User: The target is a HEAT repeat domain-containing protein from Cyanophyceae.

Target sequence: MNYPDWLSEVADLLADPESSARIGAAHAIAYSANEQGVPLLRLRAKIGDQPEVLSEYLAALLKLAPEQSLKFVASYLHAPQPQTQELVALVLGESRLPEVFDILRSWWEKTVNPELHSTGLLAIAMIRDDKSFEFLLSIIADGTGPEAKNAIAALRLYRHDRLLWQRIREASEKRGDSNLLKLIDRD

Starting minibinder: SPLEEFRQKLRSFSKIAKQNPESRKEGLEELIEFVKKVIEEIKDSNPGLAIIFKGFLAYLESLAEQ

A model of the two together, with the target as the first chain:
């Protein structure tokens, strides 16, 4: 019995001129949990695509084979387009993989673009581990005014956790910046 | 093949949705119903492809919720 190669047919959808077809194919490959799709998604990502579509290939890779794909996905933090860097930072943050904090912090510290700097803090907050939380508190305490403001904005993901939110308020109070306290109290 | 038919329906949907944004929701619902029908038709004869279509279904349903 000859098995139709559904990977071959799905590969054609990854080359489809419609971006919704390419995105859908990436989602379907990830849903299949079939790691035979990993080389196909890596090739498609290397060919390149619009930032929104490329980020879906990278997200699918992290779902299918997180350990195998992490370094490949993280390399796109250095892509030439800022929008690609932004979306990849968010993809990494949502993955919550153990190595992601160190990767995002290192990248964030070298980033000078204000929009990427802001999004980078959000991506770090999305990890929801202790290191990410403590780092963001340190930015509130010791960062520039704009950095502290962006850290508070990112930490609103935690506003329903009373103990964590109290620590965020305390860090802002110790800094003595009334503008930060206004951001915290504005619900 | 079911995948090629889906491909053509998706392209048609994308074109129509760009020209008539008001019809996007109805077109998406039609595409979702097509995918559900394909899954039922092939789930025994081609279970590997059925899983792929279940993945497409999940994606399309997420779009419909936006």
């Amino acid at each position: 019995m000859n098995y139709p190669d559904w990977l071959s047919e799905v590969a054609d959808l990854l080359a489809d001129p419609e971006s919704s077809a390419r995105i859908g194919a990436a989602h379907a490959i990830a849903y299949s949990a079939n790691e035979q799709g990993v080389p196909l998604l890596r090739l498609r990502a290397k060919i390149g695509d619009q930032p929104e579509v490329l980020s879906e290939y990278l997200a699918a890779l992290l779902k299918l084979a997180p350990e195998q794909s992490l370094k490949f996905v993280a390399s796109y933090l250095h892509a030439p387009q800022p929008q690609t860097q932004e979306l990849v930072a968010l993809v990494l943050g949502e993955s919550r993989l153990p190595e992601v904090f160190d990767i995002l912090r290192s990248w964030w510290e070298k980033t000078v673009n204000p929009e990427l700097h802001s999004t980078g803090l959000l991506a770090i907050a999305m990890i929801r581990d202790d290191k990410s939380f403590e780092f963001l508190l340190s930015i509130i305490a010791d960062g520039t005014g704009p950095e502290a403001k962006n850290a508070i904005a990112a930490l609103r993901l935690y506003r329903h956790d009373r103990l964590l939110w109290q620590r965020i308020r305390e860090a802002s109070e110790k800094r003595g910046d009334s503008n930060l306290l206004k951001l915290i109290d504005r619900d | 093949s079911p995948l090629e038919e889906f491909r053509q329906k998706l392209r048609s949907f994308s074109k129509i949705a760009k020209q008539n944004p008001e019809s996007r929701k109805e077109g998406l619902e039609e595409l979702i119903e097509f995918v559900k029908k394909v899954i039922e038709e092939i789930k025994d004869s081609n279970p590997g492809l059925a899983i792929i279509f279940k993945g497409f279904l999940a994606y399309l349903e997420s779009l419909a919720e936006q």

All structures and binding outcomes here are computed predictions, not measurements.

True or false: the K54W mutant is predicted to bind less tightly than the starting design.

Reply: True. K54, in the binder's third helix, rests against target Y31. With tryptophan there, the complex has no reliable placement. The rigid ring may fit less easily than flexible lysine, and K54 stays.

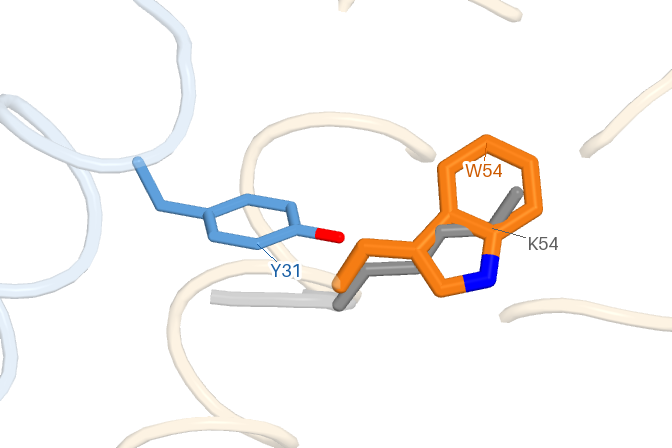
K54W beside target Y31, with the old side chain gray, the new one orange and target residues blue. In every panel, a dashed line is a polar contact in that particular model; the discussion ignores those that don't recur across predictions.

User: Is A58Q predicted to be worse at binding than the starting design?

Reply: No, it is better. A58, also in the third helix, makes no consistent contact, whereas glutamine reaches target Y31. The longer side chain probably covers more of that ring. This becomes the best design so far.

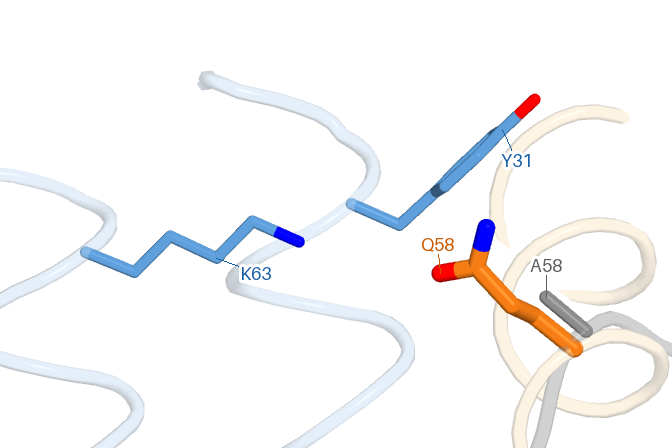
A58Q with target Y31 and K63.

User: Is predicted binding worse or better with L3N+R11E+G48W?

Reply: Far worse, with no dependable binding position, so the mutant is dropped. In the binder's first helix, L3 lies against target E9 and L13, and R11 forms a salt bridge with target D16. Binder G48 only grazes target W6. Lost hydrophobic contact, charge repulsion and crowding are all plausible, but cannot be told apart.

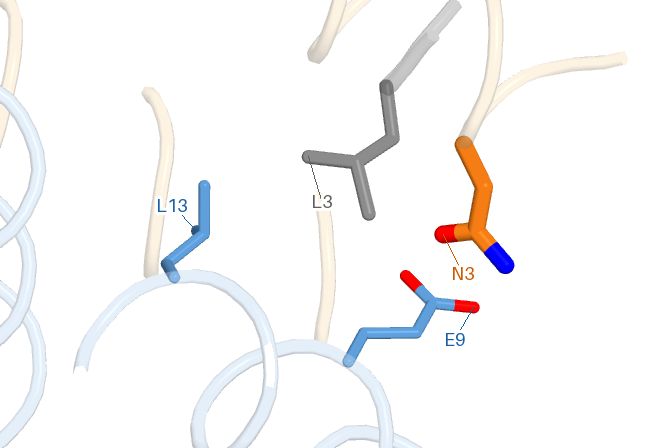
L3N overlaid on the earlier design's pose, with target E9 and L13.

User: Would G48T+I51M+F56H be expected to help or hurt the interaction?

Reply: Hurt, badly, leaving the binder's placement uncertain. Besides altering G48, it replaces I51, which meets target Y31 and S32, and F56, which covers target L13, G24, A25 and A28. Polar histidine may suit that nonpolar patch poorly, though it is not tested alone. None of these changes is kept.

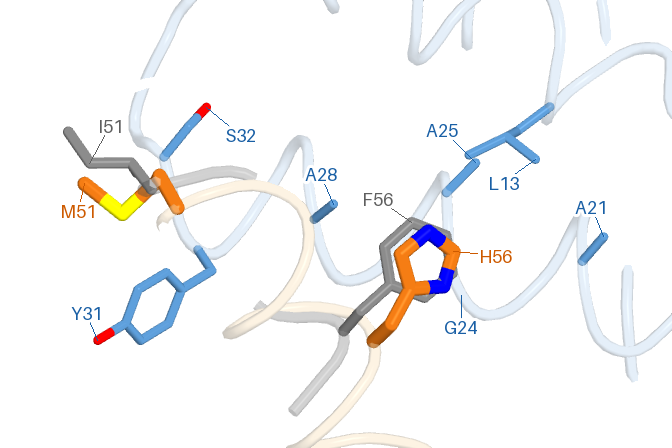
F56H and I51M with target L13, G24, A28, Y31 and S32.

User: What does L3I+L10E+Q58L do to the predicted strength of the complex?

Reply: It weakens it greatly and is set aside. No trustworthy arrangement emerges to show the new contacts. Binder L3 normally touches target E9 and L13, L10 touches S20 and A21, and Q58 touches Y31. One suspect is L10E, which puts a negative charge near the target's acidic E18, but the other changes may contribute.

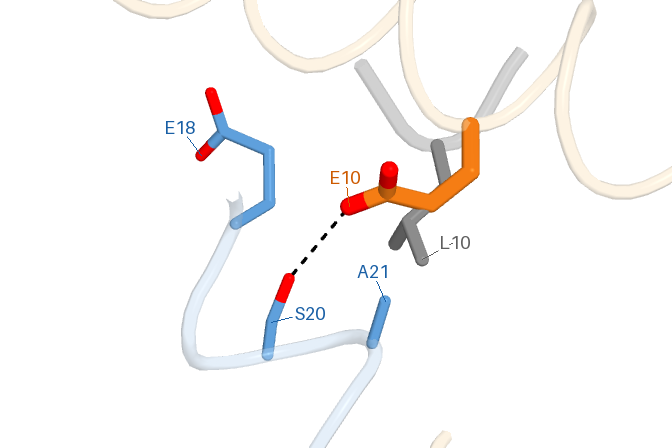
L10E with target E18, S20 and A21.

User: True or false: I52F would cost the binder some of its predicted binding.

Reply: False; it gains binding. I52, in the third helix, sits against target W6, V10 and A28. Phenylalanine keeps these and adds L13 and A25, suggesting that it fills the hydrophobic surface more completely. Nearby, binder Y59 picks up target S20, while binder L10 loses S20 and F56 loses L13. I52F is carried forward.

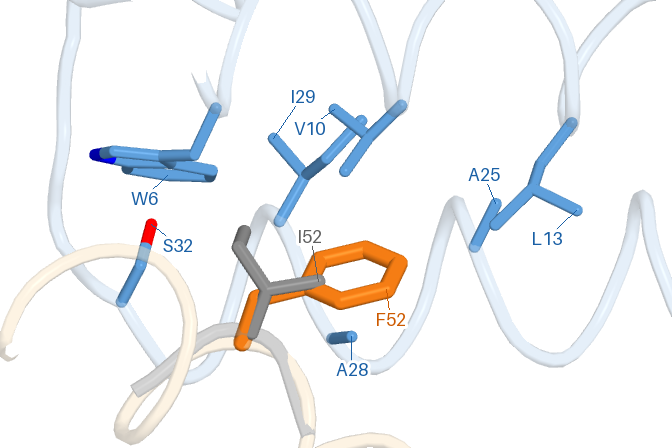
I52F among target W6, V10, L13, A25 and A28.

User: True or false: L3I+L10F+I51K is predicted to bind less tightly than the best design so far.

Reply: False; it binds more tightly in the prediction, and all three changes stay. Binder I3 keeps target E9 and trades L13 for V10. F10 covers target S20 as well as A21, and K51 meets Y31 and S32 as isoleucine does.

Elsewhere, binder F6 gains target L13, F52 gains I29, and Y59 hydrogen-bonds to the backbone of S20. The fit seems snugger overall, but no single change can take the credit.

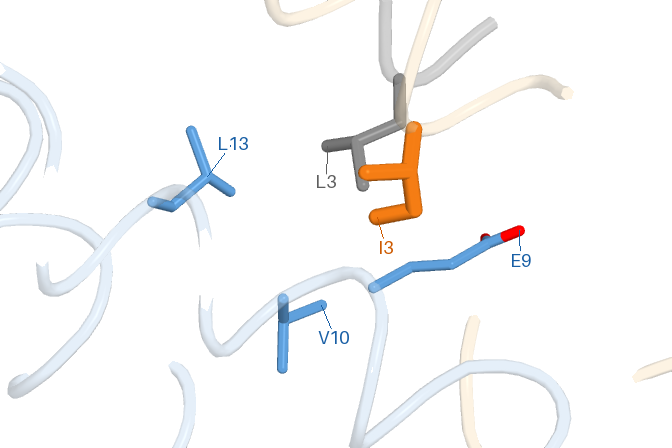
L3I with target E9, V10 and L13.

User: Is K51W expected to be worse at binding than the best design so far?

Reply: Yes, it is worse. Tryptophan contacts target Y31 and S32 just as lysine does, and binder N46 even gains target Y3. The contacts do not explain the decline. K51 stays.

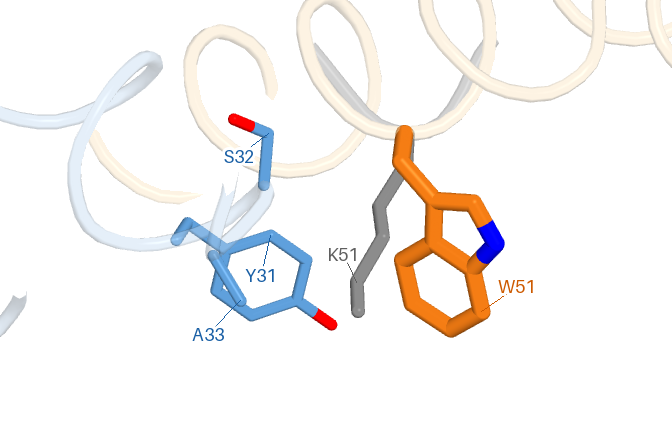
K51W with target Y31, S32 and A33.

User: Is predicted binding worse or better with S14Y?

Reply: Worse. S14, in the binder's first helix, touches E18 in a target loop. Tyrosine keeps that contact and also presses against target S20 and hydrogen-bonds to it. The added contacts leave the loss unexplained, though the ring may be awkwardly large here. Serine is retained.

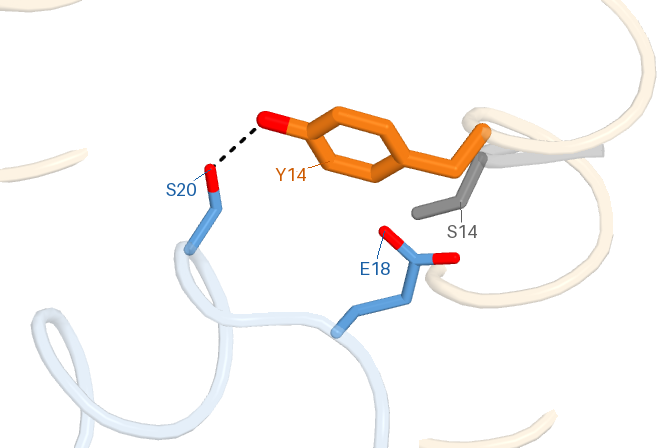
S14Y with target E18 and S20.

User: Would I3S+F10I help or hurt the predicted interaction?

Reply: Hurt, severely, with no convincing placement of the binder. I3 lies on target E9 and V10, and F10 on S20 and A21. Both replacements are smaller and serine is polar, so the first helix plausibly loses hydrophobic grip at either site or both. The pair is discarded.

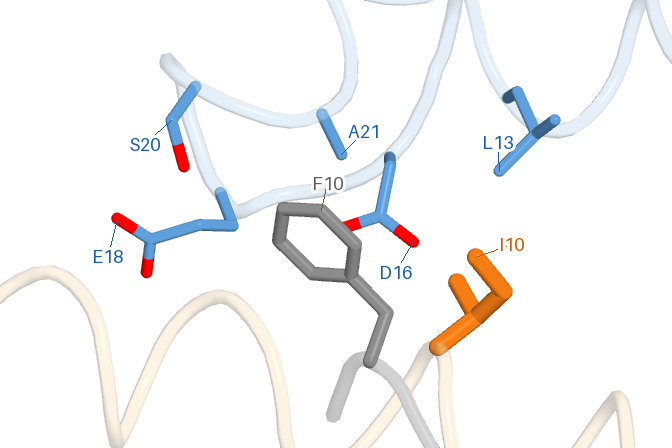
F10I overlaid on the earlier design's pose, with target E18, S20 and A21.

User: What does K51Y do to the modelled strength of the complex?

Reply: It weakens it, so lysine remains. Tyrosine keeps the contacts with target Y31 and S32, and binder S14 gains a hydrogen bond to target E18. Again the contacts offer no explanation, but together with K51W this suggests the site favors a flexible, positively charged side chain over an aromatic one.

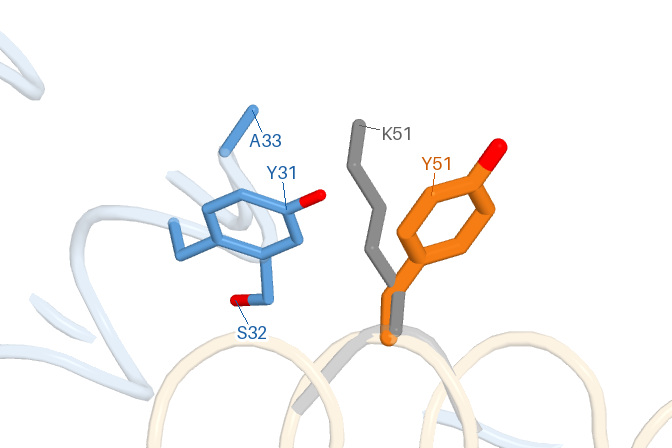
K51Y with target Y31, S32 and A33.

User: True or false: L49Y+K51E+Q58R would cost the binder some predicted binding.

Reply: True, a great deal, and it is not kept. Binder Y49 retains leucine's contact with target W6 and adds a hydrogen bond to E9. R58 settles on target Y31, which Q58 only brushes in the best design so far. But E51 loses Y31 and hardly reaches S32, and target L13 passes from binder F52 to F56. The shorter, oppositely charged side chain at 51 may be responsible, though it is not isolated.

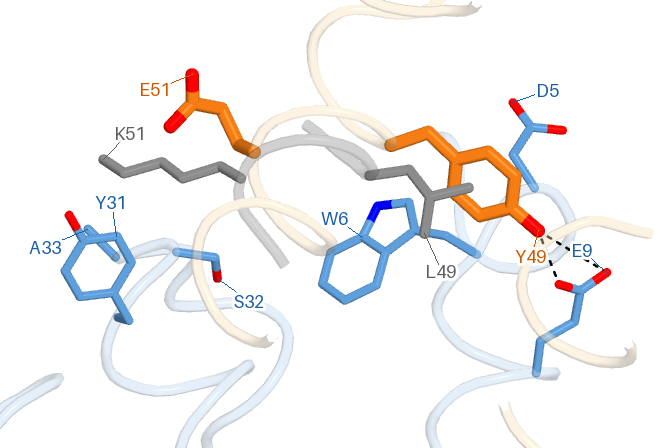
L49Y and K51E with target W6, E9, Y31 and S32.

User: True or false: I3L+F6I+R7K is predicted to bind less tightly than the best design so far.

Reply: True, much less tightly, so it is dropped. Binder L3 keeps target E9 but loses V10, and I6 lacks phenylalanine's contact with target L13. K7 preserves arginine's salt bridge to target D12 and its contact with L13, while binder F52 loses target W6. These chemically mild changes appear to thin out the hydrophobic packing together.

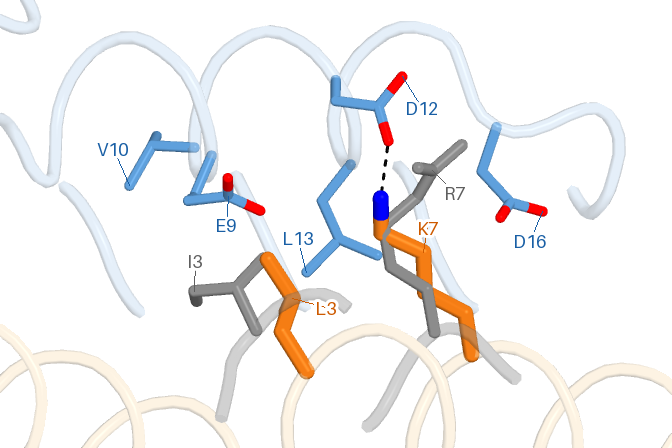
R7K and I3L with target E9, V10, D12 and L13.

User: Is N46I+F56L predicted to be worse at binding than the best design so far?

Reply: No, it is better, and both changes are kept. N46, in a binder loop, just skims target W6, whereas isoleucine rests on target Y3. L56 keeps target G24 and A28, gives up A21 and A25, and gains L13. Binder S14 also hydrogen-bonds to target E18, while F52 loses W6. The new loop contact or a better fit for leucine beside F52 could each account for the gain.

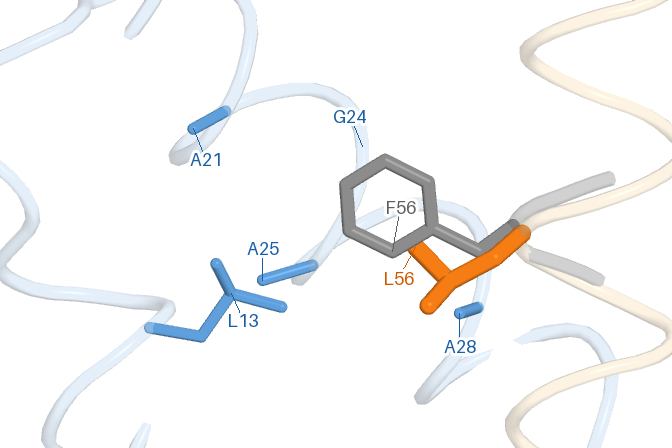
F56L with target L13, A21, G24, A25 and A28.

User: Is predicted binding worse or better with F6Y+L49T+F52M?

Reply: Far worse, and none of it is carried forward. Binder Y6 still meets target L13, but T49 only grazes Y3 and W6, where leucine sits firmly. M52 keeps target V10 and A28 and gains W6, yet loses L13 and I29. Binder I3, R7 and L56 also lose target V10, D12 and L13, respectively. The smaller side chains at 49 and 52 may loosen the whole interface.

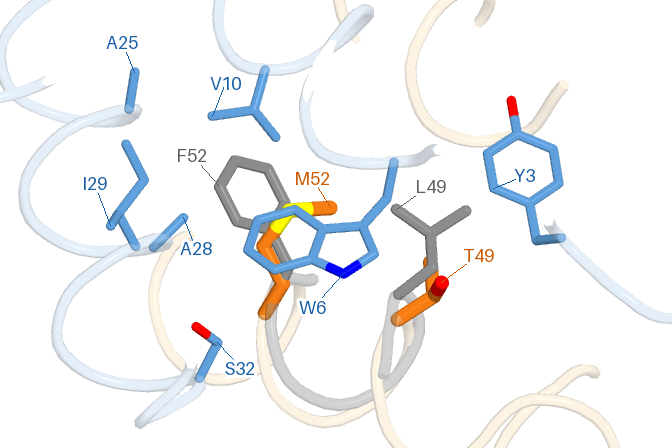
F52M and L49T with target Y3, W6, V10, A28 and I29.

User: Which design is best overall?

Reply: The one carrying L3I+L10F+N46I+I51K+I52F+F56L+A58Q. It is predicted to bind far better than the starting design, with a confidently modelled interface.

Final sequence: SPIEEFRQKFRSFSKIAKQNPESRKEGLEELIEFVKKVIEEIKDSIPGLAKFFKGLLQYLESLAEQ

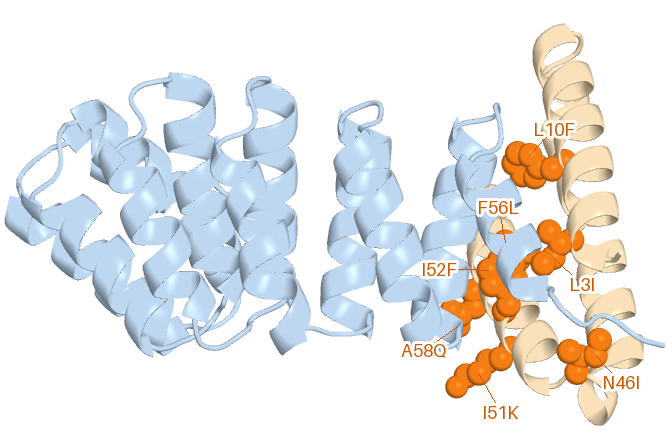
The final complex, with the target pale blue, the binder pale orange and side chains that differ from the start as orange spheres.

User: What does this target want from a binder?

Reply: The predictions favor a hydrophobic center. Binder F52 and L56 cover the target surface formed by V10, L13, G24, A28 and I29, with phenylalanine at 52 supported by a single change. Around them, binder I3, F6 and F10 meet target V10, L13 and A21, while I46 and L49 cover the region of target Y3 and W6.

At the edges, they favor polar side chains. Binder K51, K54 and Q58 lie against target Y31, and Y59 hydrogen-bonds to the backbone of target S20. Binder R7 and R11 pair with target D16, while S14 and K18 engage target E18.

They disfavor the aromatic replacements tried at binder positions 14, 51 and 54, even when contacts are added. Smaller or more polar replacements at 3, 6, 10, 49 and 52, histidine at 56, and glutamate at 11 or 51 also look risky, although these appear only in combined changes.